# Design review: a nanobody against glutaredoxin-like protein C5orf63 homolog

The target is the glutaredoxin-like protein C5orf63 homolog from Nematocera.

Target sequence: MRRVFPWSCRRHSHRGKPTVTLFSTEACTLCHDVVQELQPFQERIELEVVDIGRKENVRFLRLYRYDIPVIFLNGEFISEHRLNLQLFRRKLEEFELYE

Starting nanobody, numbered sequentially along the chain: EVQLVESGGGLVQAGGSLRLSCAASGRTSGIEAMGWFRQAPGKERTFVARISWKDGSTYYADSVKGRFTISRDNAKNTVYLQMNSLKPEDTAIYYCAARTREGINDFYIYWGQGTQVTVSS

Predicted complex (target, then binder):
Amino acid sequence: MRRVFPWSCRRHSHRGKPTVTLFSTEACTLCHDVVQELQPFQERIELEVVDIGRKENVRFLRLYRYDIPVIFLNGEFISEHRLNLQLFRRKLEEFELYE
Amino acid sequence: EVQLVESGGGLVQAGGSLRLSCAASGRTSGIEAMGWFRQAPGKERTFVARISWKDGSTYYADSVKGRFTISRDNAKNTVYLQMNSLKPEDTAIYYCAARTREGINDFYIYWGQGTQVTVSS
């Protein structure tokens, strides 16, 4: 299943570190696991956690409530339910060699 | 289809310098960028620097900015990493990498064998 990043153009390569977007809730145990798995990469990424349980983020609840954690790298879908670490590493390296 | 061979690693005292080389051979016409990654014992392989074939632009990890310089030899498919003001935390296996375009949306990353850099205090 292909996931589309809700900002169709979060897109532009940032000149610095790429942004990892994690859709989550505070009660999500699997989401906590993803945050821990991302810790070794903290110097290489900017982590943006989107709490879909907050009122300002309710639009994402319909999209992701049954699939969290949902992980994107610079707007490209990586995985849902758990971090696909192999794909994440490859995509991160691809970005770092790109620009 | 692309082979990368690193050289120039070794043992150096803190504050010293080394110059790494990486020569690309094979089907090199599709190379879009070359760069360096490094892996310290027990840690993830991490980005160091890259240089673009498109416009010669360079990009560096924050930990090496101002100390390391990546460059290329226009006459050869060779990149260099000049490493100055070396610190013990720079100790790692340094890997050369090349990103190649193999089709419209197809690309590959080729890796060298790695060269050991050890910085003693």

All structures and binding outcomes here are predictions, with no experimental measurements behind them.

## 1. G35R, R50S, R99G and F107Y

The binder bearing G35R, R50S, R99G and F107Y is predicted to stick to the target far worse than the starting design. It has no reliable pose, so only the old contacts offer clues.

In the starting binder, Arg50 of CDR2 rests against target Leu97 and Glu99 and hydrogen-bonds to the Glu99 backbone. In CDR3, Arg99 bonds to the backbone of target Glu94 and lies against Leu97 and Tyr98, while binder Phe107 contacts that same glutamate. Gly35 of CDR1 just reaches target Leu97. Lost arginine contacts or new bulk at position 35 could be responsible, but the changes cannot be separated. The starting sequence remains the working design.

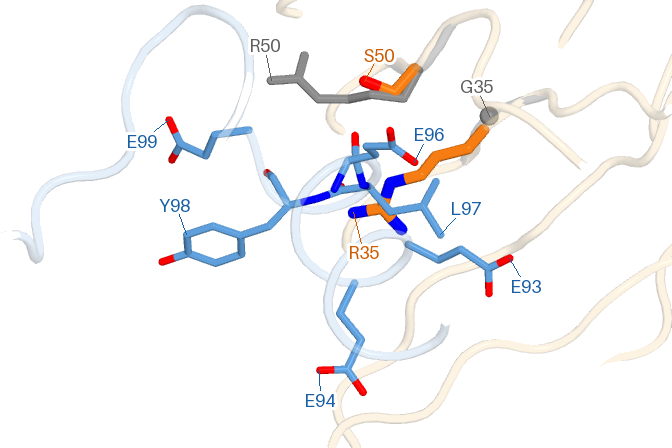
R50S and G35R are overlaid on the earlier pose near target Glu94, Leu97, Tyr98 and Glu99, with old side chains gray, new ones orange and target residues blue. Here and below, any dashes link polar atoms that lie close in one sampled model; the text counts only contacts that most of the models share.

## 2. A97I

A97I likely makes the nanobody a far looser binder than the working design, and it is dropped. Binder Ala97, at the base of CDR3, sits against target Leu97. The mutant cannot be placed with confidence, but a reasonable inference is that a branched isoleucine does not fit where a methyl group meets the leucine.

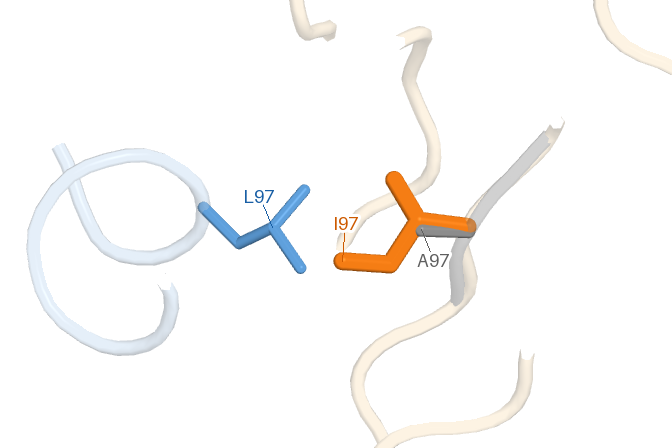
A97I is overlaid on the earlier pose beside target Leu97.

## 3. S52K

For S52K, the predicted binding verdict is favorable. Ser52 in CDR2 has no lasting contact with the target, whereas Lys52 lies along target Tyr98 and hydrogen-bonds to its backbone. Lysine's length probably lets it span a gap that serine cannot.

Two other binder residues also engage Tyr98: Glu32 now rests against it, and Arg50 gains a bond to its backbone. S52K enters the working design.

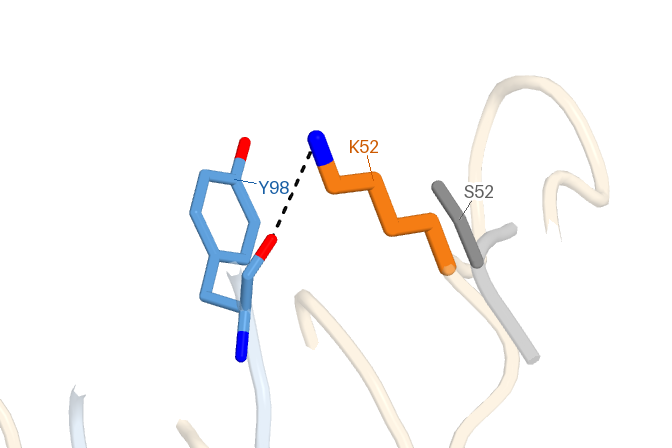
S52K is shown with target Tyr98.

## 4. R50K

Our model suggests that R50K severely hinders recognition of the target. In the working design, Arg50 contacts target Leu97 and hydrogen-bonds to the backbones of Tyr98 and Glu99. Lysine keeps the positive charge, yet gives no dependable complex. The position therefore seems to need arginine's reach and its flat guanidinium group, which can donate hydrogen bonds in several directions. Arg50 stays.

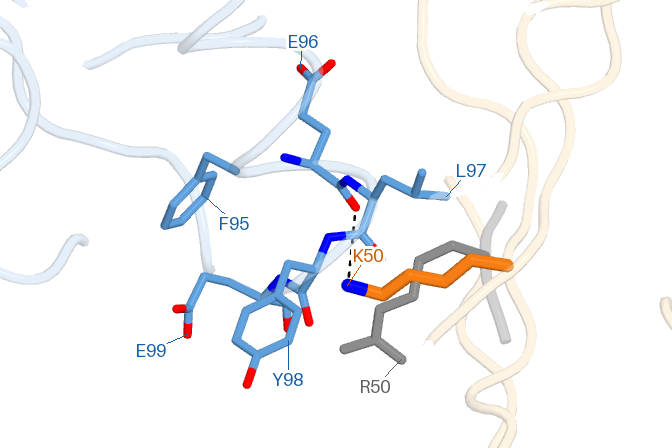
R50K is shown with the target stretch from Phe95 to Glu99.

## 5. A33L

Within the binder, the A33L change sharply decreases predicted affinity. Ala33 in CDR1 only grazes target Leu97 and Tyr98, and the leucine mutant has no trustworthy pose. A light contact does not guarantee spare room: the larger side chain may crowd the target or the neighboring binder loops. The working design keeps alanine.

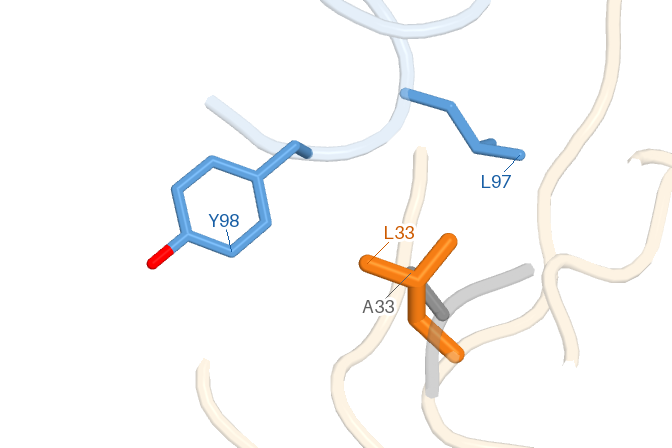
A33L is shown with target Leu97 and Tyr98.

## 6. R50L, A97G, F107E and I109T

Our model estimates that R50L, A97G, F107E and I109T together greatly diminish binding, and none is kept. The new contacts cannot be determined.

Binder Arg50, Ala97 and Ile109 all touch target Leu97 in the working design, and Ile109, in CDR3, also meets target Glu93 and Glu94. Leucine cannot make arginine's side-chain hydrogen bonds, while glycine and threonine offer less nonpolar surface than the residues they replace. F107E also puts an acid near target Glu94. Any of these could contribute.

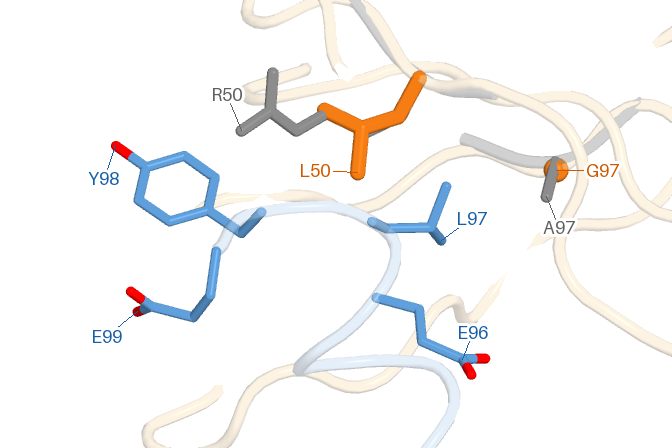
R50L and A97G are overlaid on the earlier pose near target Glu96, Leu97, Tyr98 and Glu99.

## 7. E32M, A33W, Y59W and R99N

The binder bearing E32M, A33W, Y59W and R99N is expected to hold the target far less well than the working design, and it is set aside.

The changes disturb both CDR1 residues next to target Tyr98, along with binder Arg99 and its bond to the target Glu94 backbone. They also replace Tyr59 of CDR2, which bonds to the backbone of target Arg15 and rests on Gly16 in a loop. With no credible bound structure and several changes at once, the loss cannot be assigned to one of them.

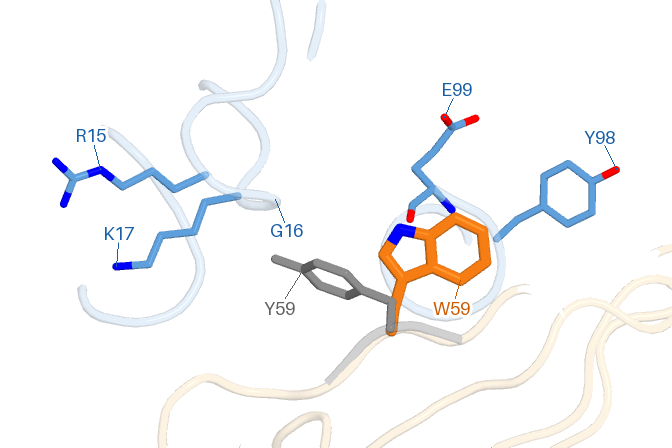
Y59W is overlaid on the earlier pose near target Arg15, Gly16, Lys17, Tyr98 and Glu99.

## 8. R50D

R50D likely yields a much looser binder than the working design, and it is rejected. No reliable pose emerges. Aspartate is short and cannot donate the hydrogen bonds that binder Arg50 gives to the backbones of target Tyr98 and Glu99. Its negative charge probably also suits this acidic end of the target poorly.

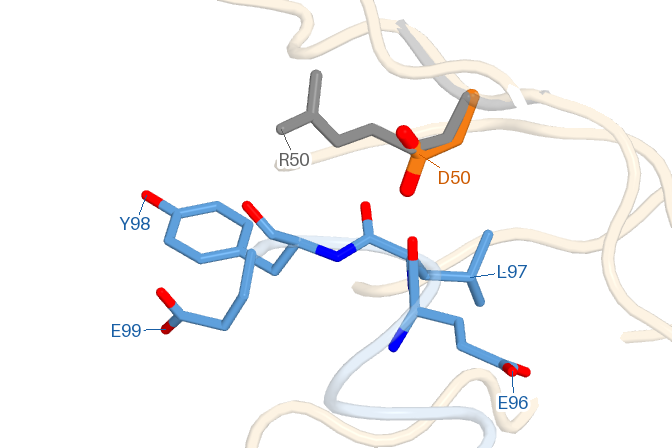
R50D is overlaid on the earlier pose near target Glu96, Leu97, Tyr98 and Glu99.

## 9. A97D

For A97D, the computed binding verdict is strongly unfavorable. The mutant's placement is uncertain, but in the old pose a charged group would face target Leu97, where shedding water should be costly. Together with A97I, this suggests that binder position 97 needs a small, nonpolar side chain. Alanine stays.

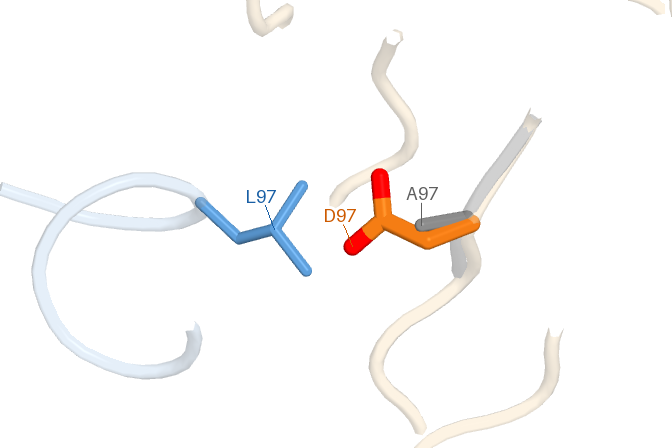
A97D is overlaid on the earlier pose beside target Leu97.

## 10. A33P, G35K, Y59R and I109V

Our model suggests that A33P, G35K, Y59R and I109V together badly hinder recognition, leaving no well-defined complex. In CDR1, proline could distort the backbone and lysine adds bulk close to target Leu97. Y59R brings a positive charge near target Arg15, and I109V trims a side chain that contacts target Glu93, Glu94 and Leu97. Their separate effects are unknown, and none is carried forward.

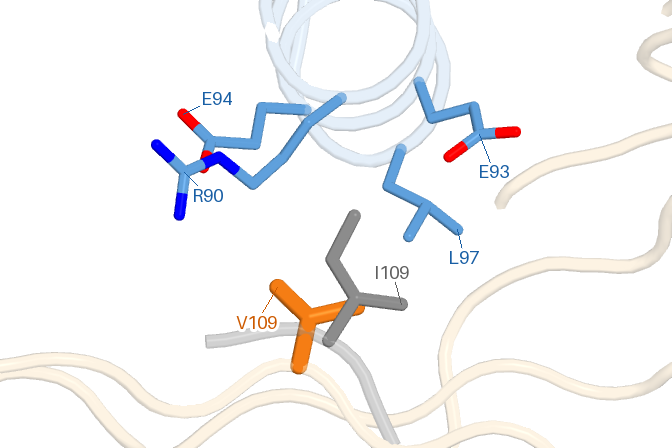
I109V is overlaid on the earlier pose near target Arg90, Glu93, Glu94 and Leu97.

## 11. A33W

On its own, the A33W change greatly decreases the binder's modelled affinity, and it is discarded. Alanine's light touch on target Leu97 and Tyr98 gives way to an uncertain pose. As with leucine here, crowding is the likely cause. This change may have been enough to undo mutant 7, although that does not clear its companions.

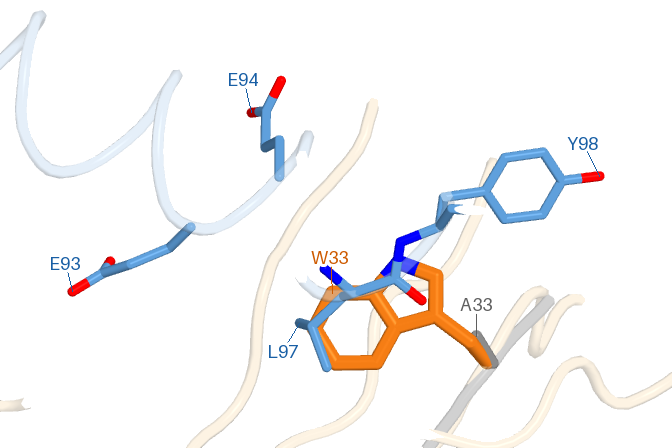
A33W is overlaid on the earlier pose near target Glu93, Glu94, Leu97 and Tyr98.

## 12. F107T

Our model estimates that F107T boosts binding. At this CDR3 position, phenylalanine and threonine both only brush target Glu94, and elsewhere binder Tyr59 loses its bond to the target Arg15 backbone. These contacts do not explain the gain. F107T joins S52K in the working design.

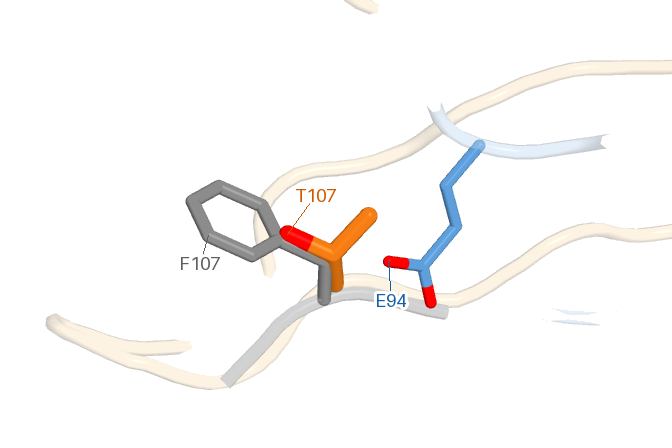
F107T is shown with target Glu94.

## 13. E32H, R99L, T107Y and Y108E

The binder bearing E32H, R99L, T107Y and Y108E is predicted to stick to the target better than the working design. Binder His32 keeps the contact with target Tyr98. Binder Leu99 still lies against target Leu97 and Tyr98, although arginine's bond to the Glu94 backbone is gone. Binder Tyr107 adds a contact with target Tyr98 and a backbone hydrogen bond to target Arg90. Binder Glu108 just reaches that arginine, where the old tyrosine had no stable contact.

Elsewhere, binder Arg50 loses its bond to target Tyr98, and binder Lys52 stops packing against that residue. The new Tyr107 contacts and a nonpolar leucine beside the target's hydrophobic residues may outweigh these losses, but the credit belongs to the set. All four changes enter the working design.

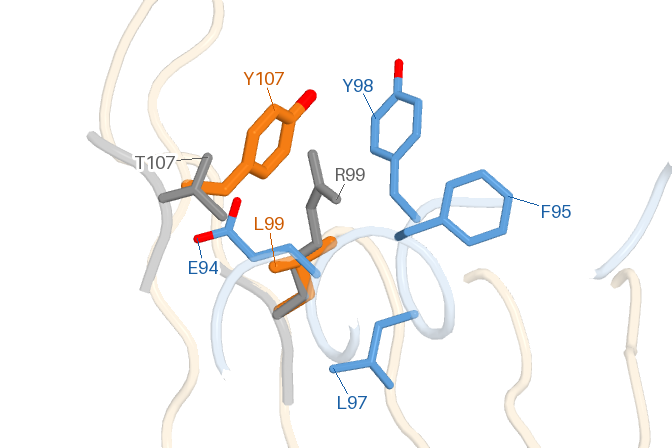
R99L and T107Y are shown with target Glu94, Phe95, Leu97 and Tyr98.

## 14. A33S

A33S likely makes the binder neither tighter nor looser than the working design. Where alanine only skims target Leu97, serine hydrogen-bonds to its backbone. Serine appears small enough to fit, and the new bond may merely repay the cost of removing water from its hydroxyl. The working design retains Ala33.

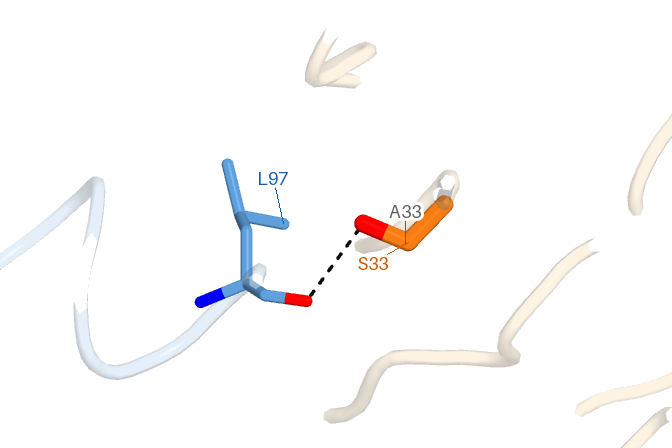
A33S is shown with target Leu97.

## 15. D106I

For D106I, the predicted binding verdict is neutral. Neither aspartate nor isoleucine at this CDR3 position makes a persistent contact with the target, which probably explains why so different a side chain matters so little. The change is not adopted.

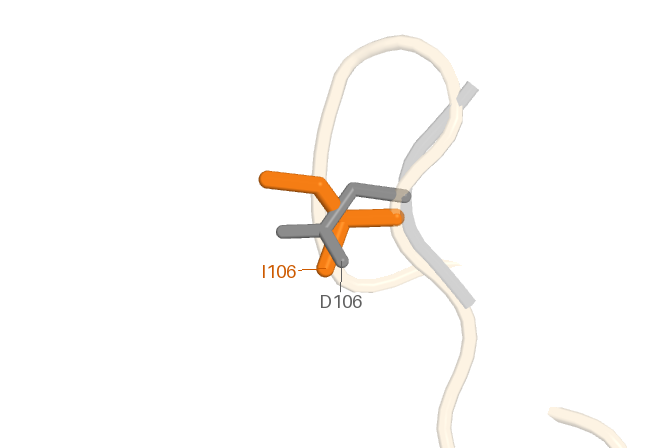
D106I is shown with no target residue close enough to be drawn.

## 16. A33Q, R50M, K52F and L99F

Our model suggests that A33Q, R50M, K52F and L99F together strongly hinder recognition, and the mutant has no convincing pose. Methionine and phenylalanine cannot replace the hydrogen bonds from binder Arg50 and Lys52 to the backbones of target Glu99 and Tyr98, respectively. The other two changes add bulk beside target Leu97. Either effect could account for the loss, and the working design is unchanged.

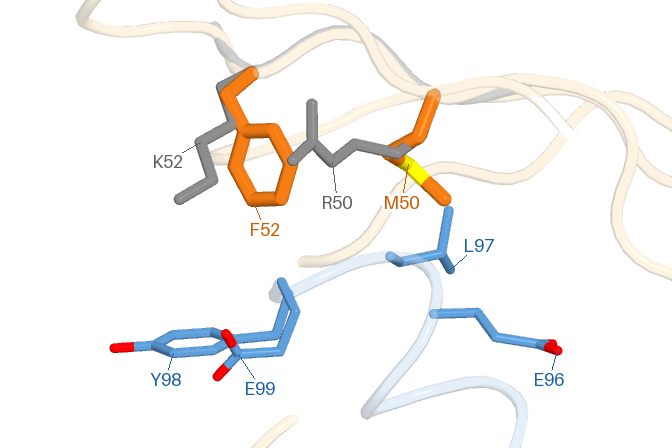
K52F and R50M are overlaid on the earlier pose near target Glu96, Leu97, Tyr98 and Glu99.

## The resulting design

The best design is mutant 13, which differs from the start by E32H, S52K, R99L, F107Y and Y108E. It is predicted to bind far better than the starting nanobody, with moderate confidence in the modelled interface.

Final sequence: EVQLVESGGGLVQAGGSLRLSCAASGRTSGIHAMGWFRQAPGKERTFVARIKWKDGSTYYADSVKGRFTISRDNAKNTVYLQMNSLKPEDTAIYYCAALTREGINDYEIYWGQGTQVTVSS

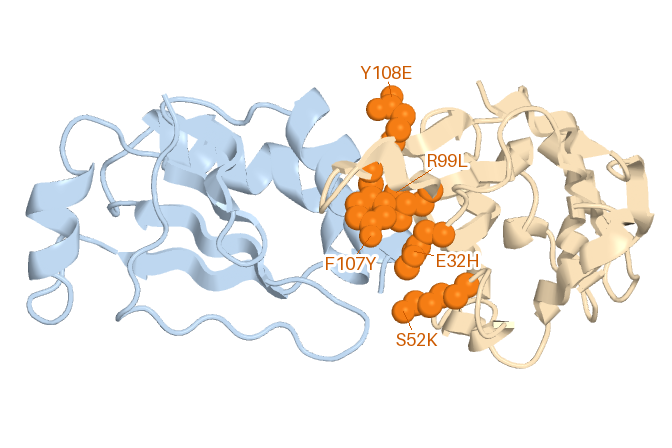
The whole final complex is shown with the target pale blue, the binder pale orange and side chains that differ from the start as orange spheres.

## What this target wants from a binder

The predictions favor a binder that surrounds Leu97 and Tyr98 at the end of the target's last helix. Binder Phe37, Arg50, Ala97, Leu99 and Ile109 gather around the leucine, while binder His32, Leu99 and Tyr107 meet the tyrosine. Nonpolar and aromatic surfaces appear to suit this patch, though His32, Leu99 and Tyr107 are supported only as a set with Glu108.

They also favor long hydrogen-bond donors in CDR2 that reach the target's terminal backbone: lysine at 52 and arginine at 50, where even lysine is no substitute. Binder position 33 does best with alanine or serine, and position 97 with alanine. Position 106 accepts either aspartate or isoleucine.

The framework supplies further modelled contacts, none of them tested by a change. Binder Glu44 and Arg45 form salt bridges with target Arg89 and Glu93, respectively, and binder Thr46, Phe47 and Trp111 rest on target Arg44, Glu96 and Glu93.

The predictions argue against replacing binder Arg50, adding bulk at 33, or placing a larger or charged side chain at 97. Changes to binder Gly35, Tyr59 and Ile109 appear only in unfavorable combinations, so keeping those residues is the cautious choice.